Student: How does a nanobody grip a patch of strands where greasy side chains lie among charged ones, and covering the first risks stripping water from the second? The target is a DUF59 domain-containing protein from Thermoprotei.

Target sequence: MASLINEAIELYNRFRAPEAKAKLVKIERDKVYVLFEGTFCETCGINDWVEDFKYVLEDLNAKAELEGILEPADGSEHVRIGIFKIKS

Starting nanobody: QVQLVESGGGLVQAGGSLRLSCAASESLSSFNTVGWFRQAPGPEREFVATIDIELNFVYYRNSVKGRFTISRDNAKNTVYLQMNNMKPEDTAVYYCAALRRDGIRNEGEFVYWGQGTQVTVSS

Predicted starting complex, target first:
């Protein structure tokens, strides 16, 4: 699991930086928490940038669902956490 | 053993504001997630908002996003729900709930529950 996620992060960052960058936060059972930082604006499809990570996983032959997008408690618009459920 | 005690409920006019408090009997750092749920007469209990304690990231039900804010004060072992621009459909008993450190944010995984506090929004 971890090596697949690291490869997906490297691919994501290669093709989406500097607009968005991904970093692994944690893995809990079949759920992966990935932090996304970027210059994306709230109304410009922040969810699309997070959901793109699901498609990177699919390109690596993994099935995943985006279960939710968490927001920082302080209201920052520059970070989000995506929760991805990996199908085994 | 773990106790969660809600307070701050009451009667408010539509468009008004209330702040709910959930005092925990132990450090918030012992939980993965703390959240608010509500139950209106007839409907099933529904998720309102959660806060991930370690990450300090939050998640809201779509119908309350922009109106409600979840927050916490670690020194007081307390989680808050600030409810602004309240609507009659927000009328419910509000429950504080907590997950163990390795839990999931949906209702089925919450282990500790408070007794509830009534919130009534008049039109």
């Amino acid at each position: 699991m971890a090596s697949l996620i690291n490869e997906a992060i490297e691919l994501y960052n290669r093709f989406r930086a500097p607009e968005a960058k991904a970093k692994l936060v944690k893995i809990e059972r079949d759920k992966v928490y990935v932090l996304f930082e970027g210059t994306f604006c709230e109304t410009c499809g922040i969810n699309d940038w997070v959901e793109d990570f699901k498609y990177v996983l699919e390109d690596l032959n993994a099935k995943a669902e985006l279960e939710g997008i968490l927001e920082p408690a302080d209201g920052s618009e520059h970070v989000r956490i995506g929760i991805f459920k990996i199908k085994s | 053993q773990v106790q969660l005690v809600e307070s701050g409920g009451g009667l408010v006019q539509a468009g008004g504001s209330l702040r709910l408090s959930c005092a925990a009997s132990e450090s918030l750092s012992s939980f993965n997630t703390v959240g608010w749920f509500r139950q209106a007469p007839g409907p099933e209990r529904e998720f309102v908002a959660t806060i991930d304690i370690e990450l300090n990231f939050v998640y809201y039900r779509n119908s309350v996003k922009g109106r409600f804010t979840i927050s916490r004060d670690n020194a007081k072992n307390t989680v808050y729900l600030q409810m602004n621009n309240m609507k009659p459909e927000d009328t419910a008993v509000y429950y504080c709930a907590a997950l163990r450190r390795d839990g999931i944010r949906n209702e089925g995984e919450f282990v500790y529950w408070g007794q509830g506090t009534q919130v009534t929004v008049s039109s």

Tutor: It has to match shape and charge together. Every structure and binding outcome here is computed, not measured. Numbering runs sequentially along each chain, without an antibody scheme, and each round changes the baseline, the best nanobody so far.

Student: Round 1 is L55W/F57V/G103Y. In CDR2, L55 touches target V25, and F57 lies against target L35, L70, E71, P72, V79, R80 and I81. In CDR3, G103 grazes target E28.

Tutor: This is a far poorer predicted binder, with no reliable pose. Valine probably cannot fill the ring's place, though the two enlarged residues could also interfere.

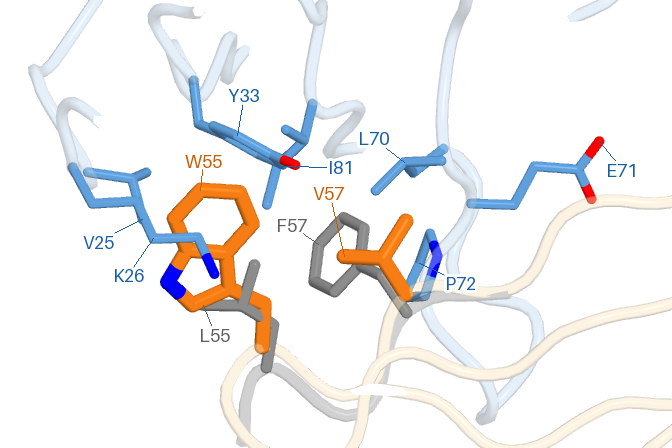
F57V and L55W laid onto the earlier pose near target V25, L70 and I81, with old side chains gray, new ones orange and target residues blue. Here and below, any dashes link polar atoms that lie close in one sampled model; the text counts only contacts that most of the models share.

Student: What about V58T/I104F? V58 contacts target E71 and A73, with a backbone-to-backbone hydrogen bond to E71. I104 touches target R29.

Tutor: It is inferior by the score. T58 adds a hydrogen bond to target E71's backbone and F104 reaches target E28, but binder D52 loses its salt bridge to target K26. The gains apparently fail to compensate.

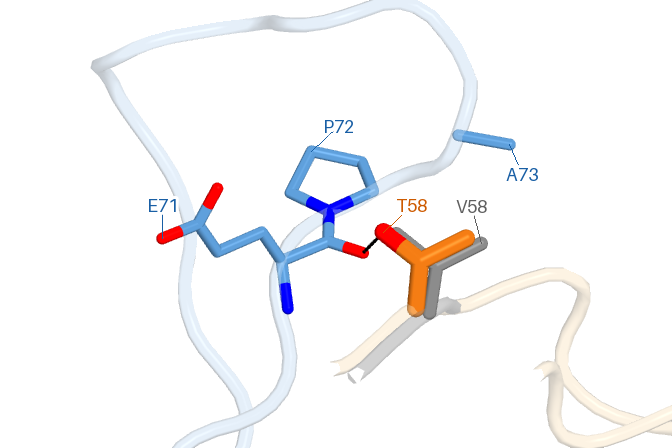
V58T beside target E71, P72 and A73.

Student: And L55W/V58P, at the contacts with target V25 and E71?

Tutor: The pair is predicted to be strongly deleterious, and placement becomes uncertain. Proline lacks an amide hydrogen, which could disrupt backbone pairing, and tryptophan may be too bulky.

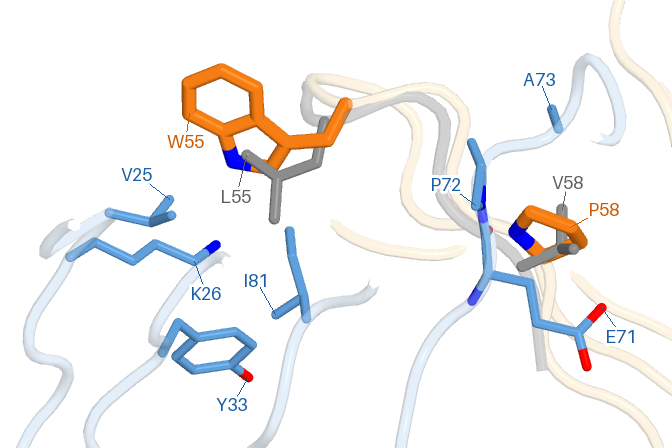
L55W and V58P laid onto the earlier pose near target V25 and E71.

Student: Round 4 is V58A/R105G. V58 pairs with target E71, while R105 only brushes target I83.

Tutor: This is a better predicted binder and becomes the baseline. A58 keeps the backbone bond, and G105 has no steady contact. The pose shifts: binder Y60 meets target E71 and binder D102 pairs with target K26, although binder R101 nears the like-charged target R29. Either smaller side chain might allow this resettling.

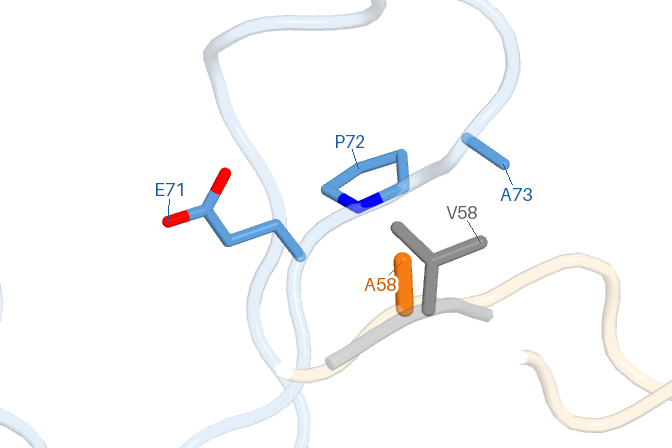
V58A beside target E71, P72 and A73.

Student: How does I51F/L55M fare? I51 hardly reaches target A73, and L55 rests on target V25.

Tutor: It is far inferior by the score, without a dependable pose. A ring at 51 might distort CDR2, but methionine's share is unknown.

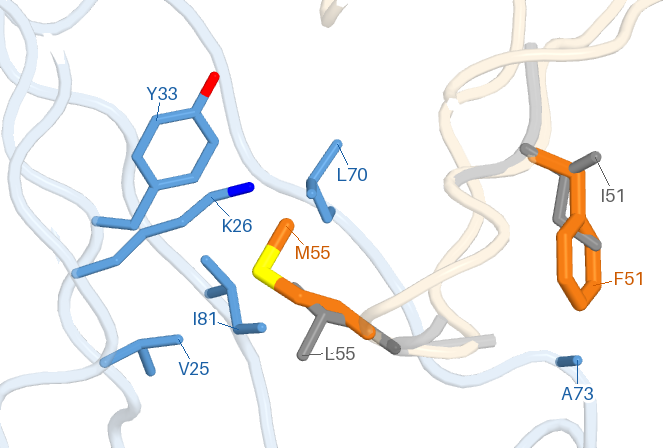
L55M and I51F near target V25 and A73.

Student: Next is F57N/R101W/D102I. F57 covers the patch around target L70 and I81, and R101 is near target R29. D102 bridges to target K26 and touches target E28 and Y33.

Tutor: That gives a much poorer predicted binder with no convincing placement. Small, polar asparagine seems ill suited to the greasy patch, though a salt bridge is removed too.

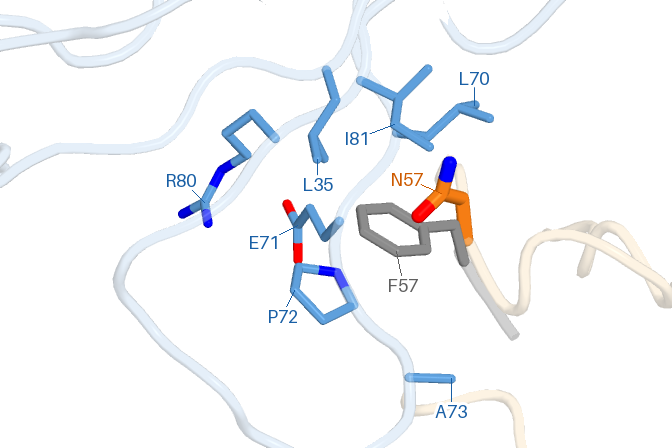
F57N laid onto the earlier pose near target L35, L70 and I81.

Student: And I51S/Y59L? I51 skims target A73, while Y59 lies on target G68 and L70.

Tutor: They are predicted to be very deleterious, leaving the pose unresolved. Serine may weaken the loop's support, or leucine may cover the strand less well than a flat ring.

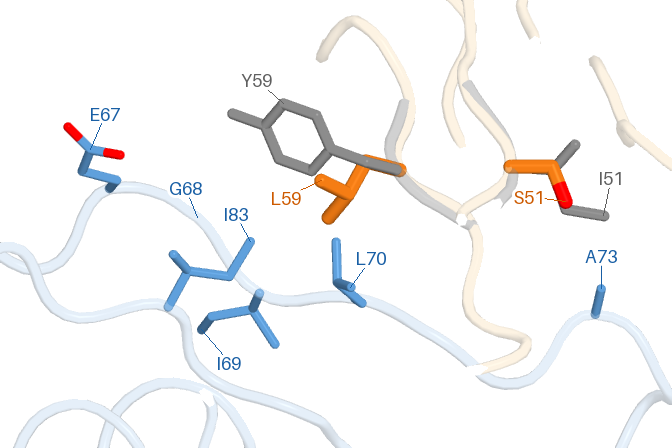
Y59L and I51S laid onto the earlier pose near target G68, L70 and A73.

Student: Round 8 is N56G alone. N56 makes a backbone hydrogen bond with target A73.

Tutor: It is greatly inferior by the score, and no trustworthy pose emerges. Glycine retains the bonding atoms, so I suspect added flexibility in the loop.

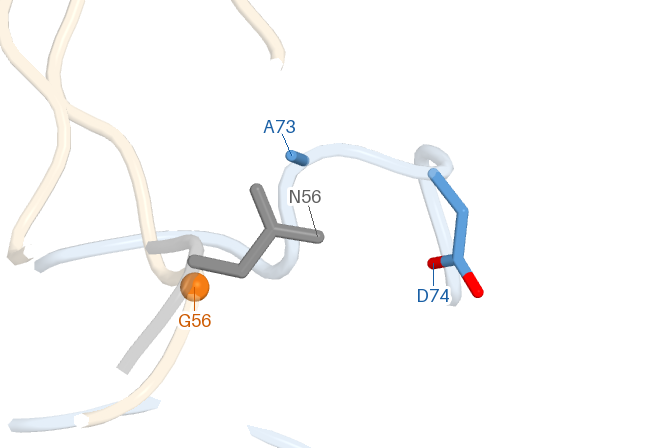
N56G beside target A73 and D74.

Student: What of F57W/A58V/D102G? F57 occupies the greasy patch, A58 pairs with target E71, and D102 bridges to target K26.

Tutor: The result is a poorer predicted binder. W57 keeps the same partners, V58 regains packing on target E71 and A73, and G102's backbone bonds to target E28 and K31. Salt bridges form from binder E54 and K65 to target K26 and E42, respectively. However, binder Y59 leaves target L70 and binder Y60 leaves target E71, which may outweigh the gains.

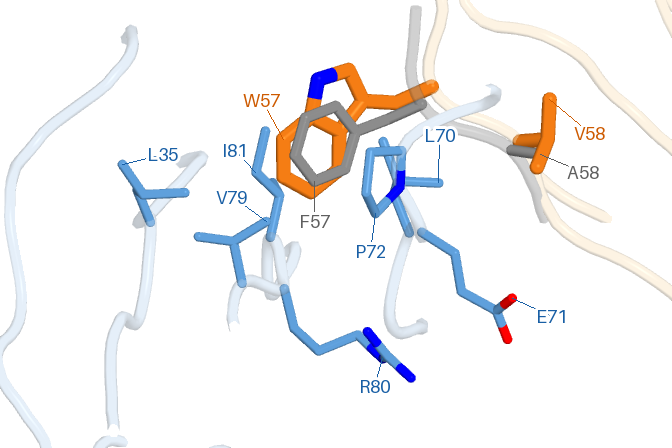
F57W and A58V near target L70, E71 and I81.

Student: Round 10 is I104L. In the baseline, I104 touches target E67.

Tutor: It is superior by the score and is carried forward. L104 keeps that contact and adds target I83, although binder E109 loses a salt bridge to target K31. Branching farther from the backbone probably helps leucine reach this hydrophobic neighbor.

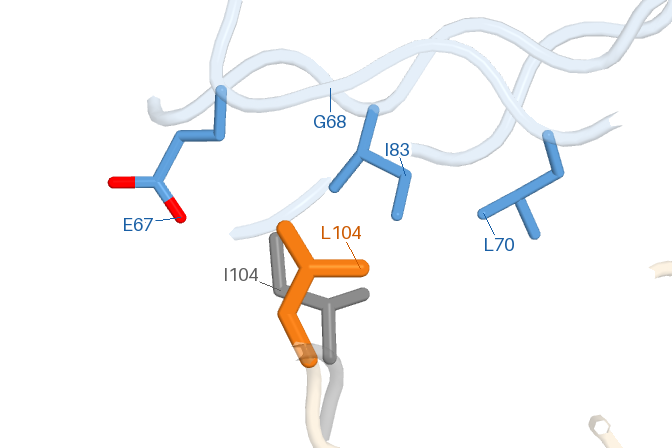
I104L near target E67 and I83.

Student: Then L99T/D102F/G105D, all in CDR3? L99 and G105 lack steady contacts. D102 bridges to target K26 and touches target Y33, close to the like-charged target E28.

Tutor: The trio is predicted to be beneficial, making a new baseline. F102 lies against target K31 and I83, while T99 and D105 make no lasting contact. Binder E54 now pairs with target K26, and binder Y59 gains target G68 and I69. Trading repulsion for packing is a plausible reason, but no change is isolated.

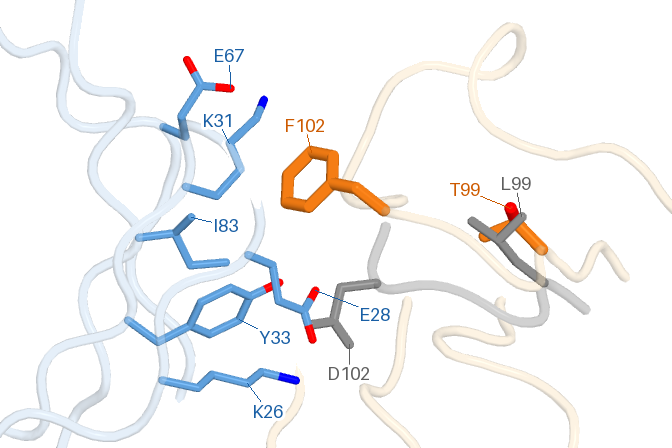
D102F and L99T, with target E28, K31 and I83.

Student: How does N56G behave on this baseline, where N56 still bonds to target A73?

Tutor: It is a poorer predicted binder, though less drastically than before. The backbone bond survives, consistent with asparagine helping to shape the loop.

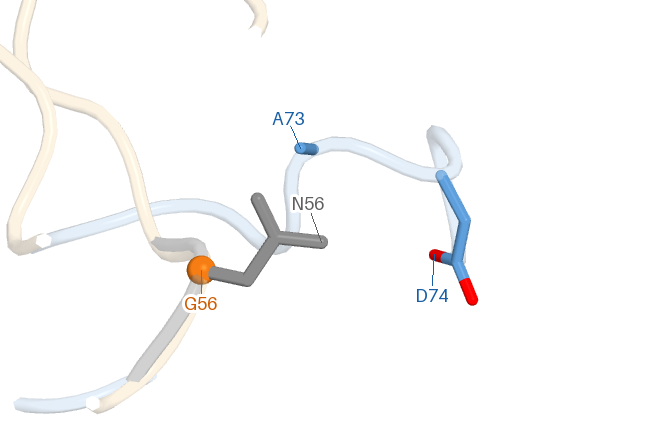
N56G next to target A73 and D74.

Student: And V111D? V111, in CDR3, has no steady target contact.

Tutor: It is predicted to be neutral, so the baseline stays. Aspartate finds no partner either, presumably being too distant.

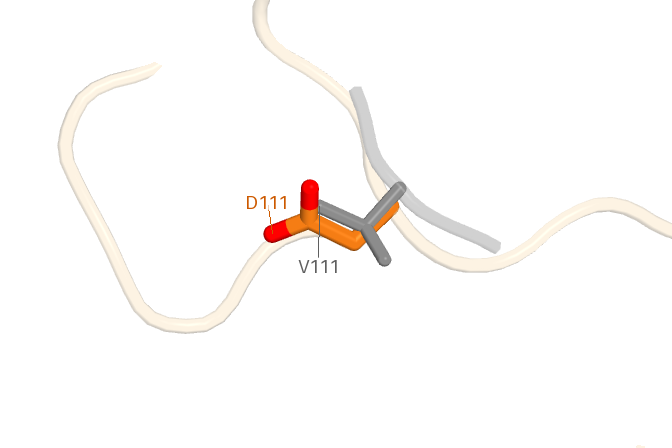
V111D, with no target residue close enough to draw.

Student: Round 14 is D52R/N56G. D52 bridges to target K26, and N56 bonds to target A73.

Tutor: This is far inferior by the score, with no credible pose. It falls further than N56G alone, suggesting that arginine's bulk or positive charge is unwelcome beside the target lysine.

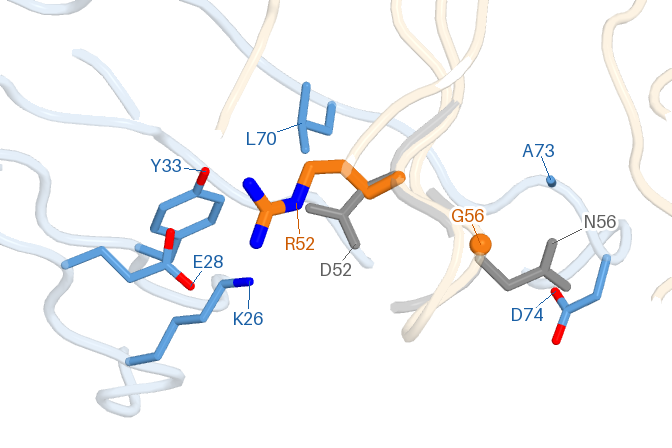
N56G and D52R laid onto the earlier pose near target K26 and A73.

Student: What if that same bridging residue gets D52S alone?

Tutor: The score is about level, and the baseline stands. S52 has no steady contact. The bridge seems dispensable, perhaps because binder E54 also pairs with target K26.

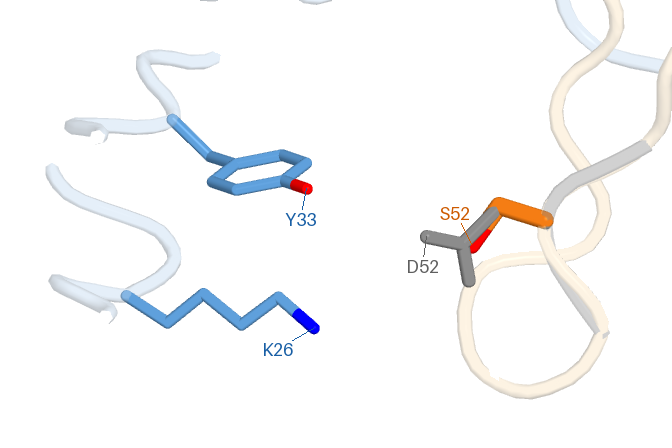
D52S near target K26 and Y33.

Student: And F57Y, adding a hydroxyl to the ring on the greasy patch?

Tutor: It is predicted to be roughly neutral and is not kept. Tyrosine loses target L35 and V79 but holds the other partners, so the ring apparently preserves enough packing.

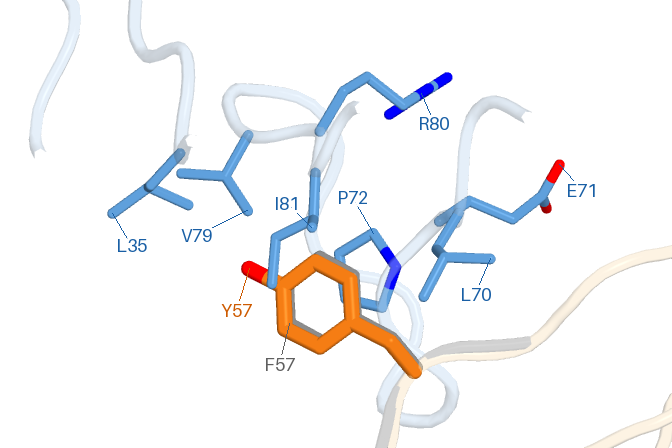
F57Y among target L35, L70, V79 and I81.

Student: Round 17 is E54D/L55M/Y59F. E54 bridges to target K26, L55 touches target V25 and Y33, and Y59 spans target G68, I69 and L70.

Tutor: That is a much poorer predicted binder. M55 adds target I81, but D54 loses the bridge, perhaps being too short, and F59 loses target G68. Binder Y60 and L104 also part from target E71 and E67, suggesting a wider loosening.

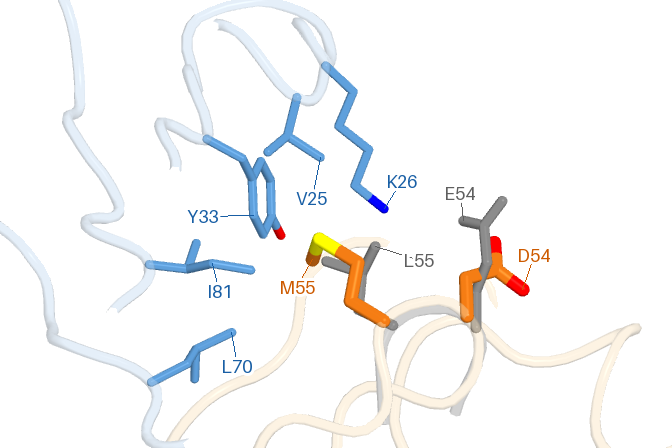
L55M and E54D near target V25, K26 and I81.

Student: What about N56F/F57L/Y59K? These residues meet target A73, the greasy patch and target G68 to L70, respectively.

Tutor: The set is predicted to be severely deleterious, with no settled pose. Losing two aromatic rings probably strips away much of the packing, and phenylalanine at 56 may strain the loop.

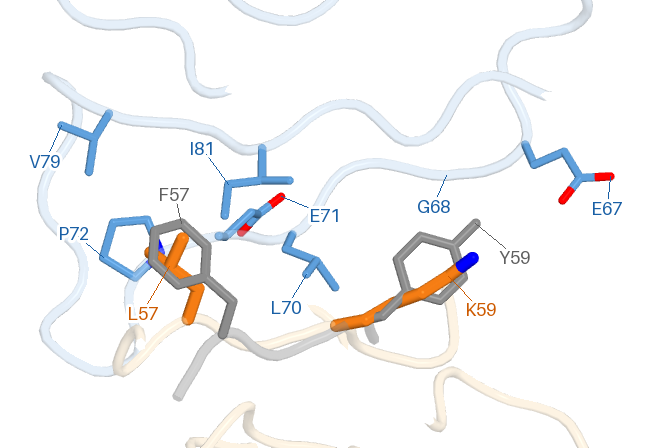
F57L and Y59K near target G68, L70 and I81.

Student: And N32E/E54D/L55V? N32, in CDR1, grazes target K26 and E28. E54 pairs with target K26, and L55 contacts target V25 and Y33.

Tutor: It is much inferior by the score and cannot be placed reliably. The shorter side chains may fall short of their partners, and glutamate at 32 could repel target E28.

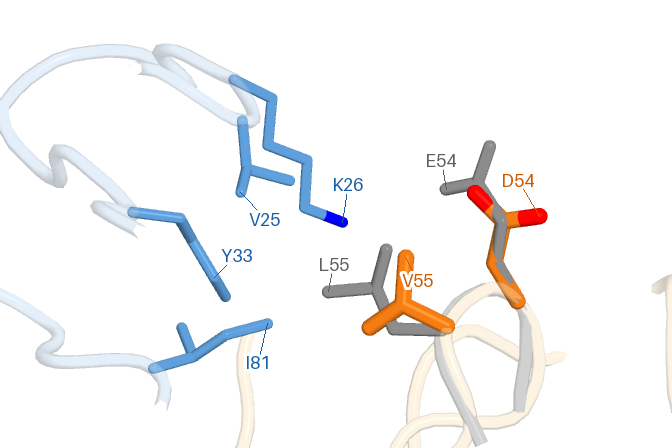
L55V and E54D laid onto the earlier pose near target V25, K26 and Y33.

Student: Which design comes out best overall?

Tutor: The one from round 11, carrying V58A/L99T/D102F/I104L/R105D. It is a far better predicted binder than the start, with a confidently modelled interface.

Final nanobody: QVQLVESGGGLVQAGGSLRLSCAASESLSSFNTVGWFRQAPGPEREFVATIDIELNFAYYRNSVKGRFTISRDNAKNTVYLQMNNMKPEDTAVYYCAATRRFGLDNEGEFVYWGQGTQVTVSS

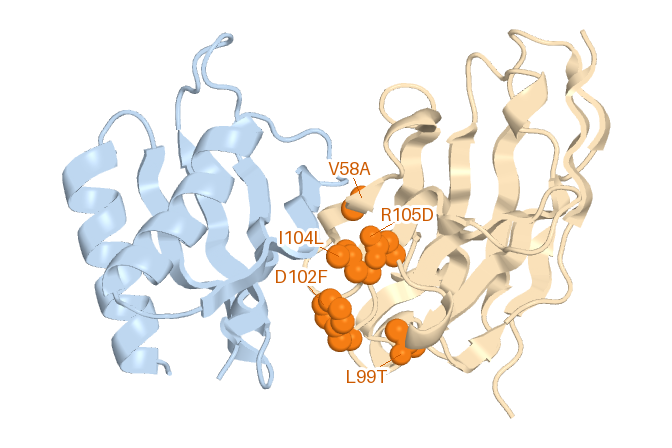
The final complex, with the target pale blue, the binder pale orange and side chains that differ from the start as orange spheres.

Student: So what does this target want?

Tutor: The predictions favor a CDR2 with phenylalanine or tyrosine at 57, over target L70, P72 and I81, and backbone bonds from N56 and A58 to target A73 and E71. Around this core, binder L55 covers target V25 and Y33, binder Y59 follows target G68 to L70, and framework Y60 and K65 meet target E71. Target K26 suits a nearby acid, with binder E54 present and D52 replaceable. In CDR3, leucine is favored over isoleucine at 104, by target E67, and F102 supplies hydrophobic cover for target I83.

They disfavor glycine at 56 and, alongside it, arginine at 52. Nonaromatic residues at 57 or 59, proline at 58, aspartate at 54 and replacements at 51 or 55 also look risky, although these appear only in combinations, so their individual costs remain uncertain.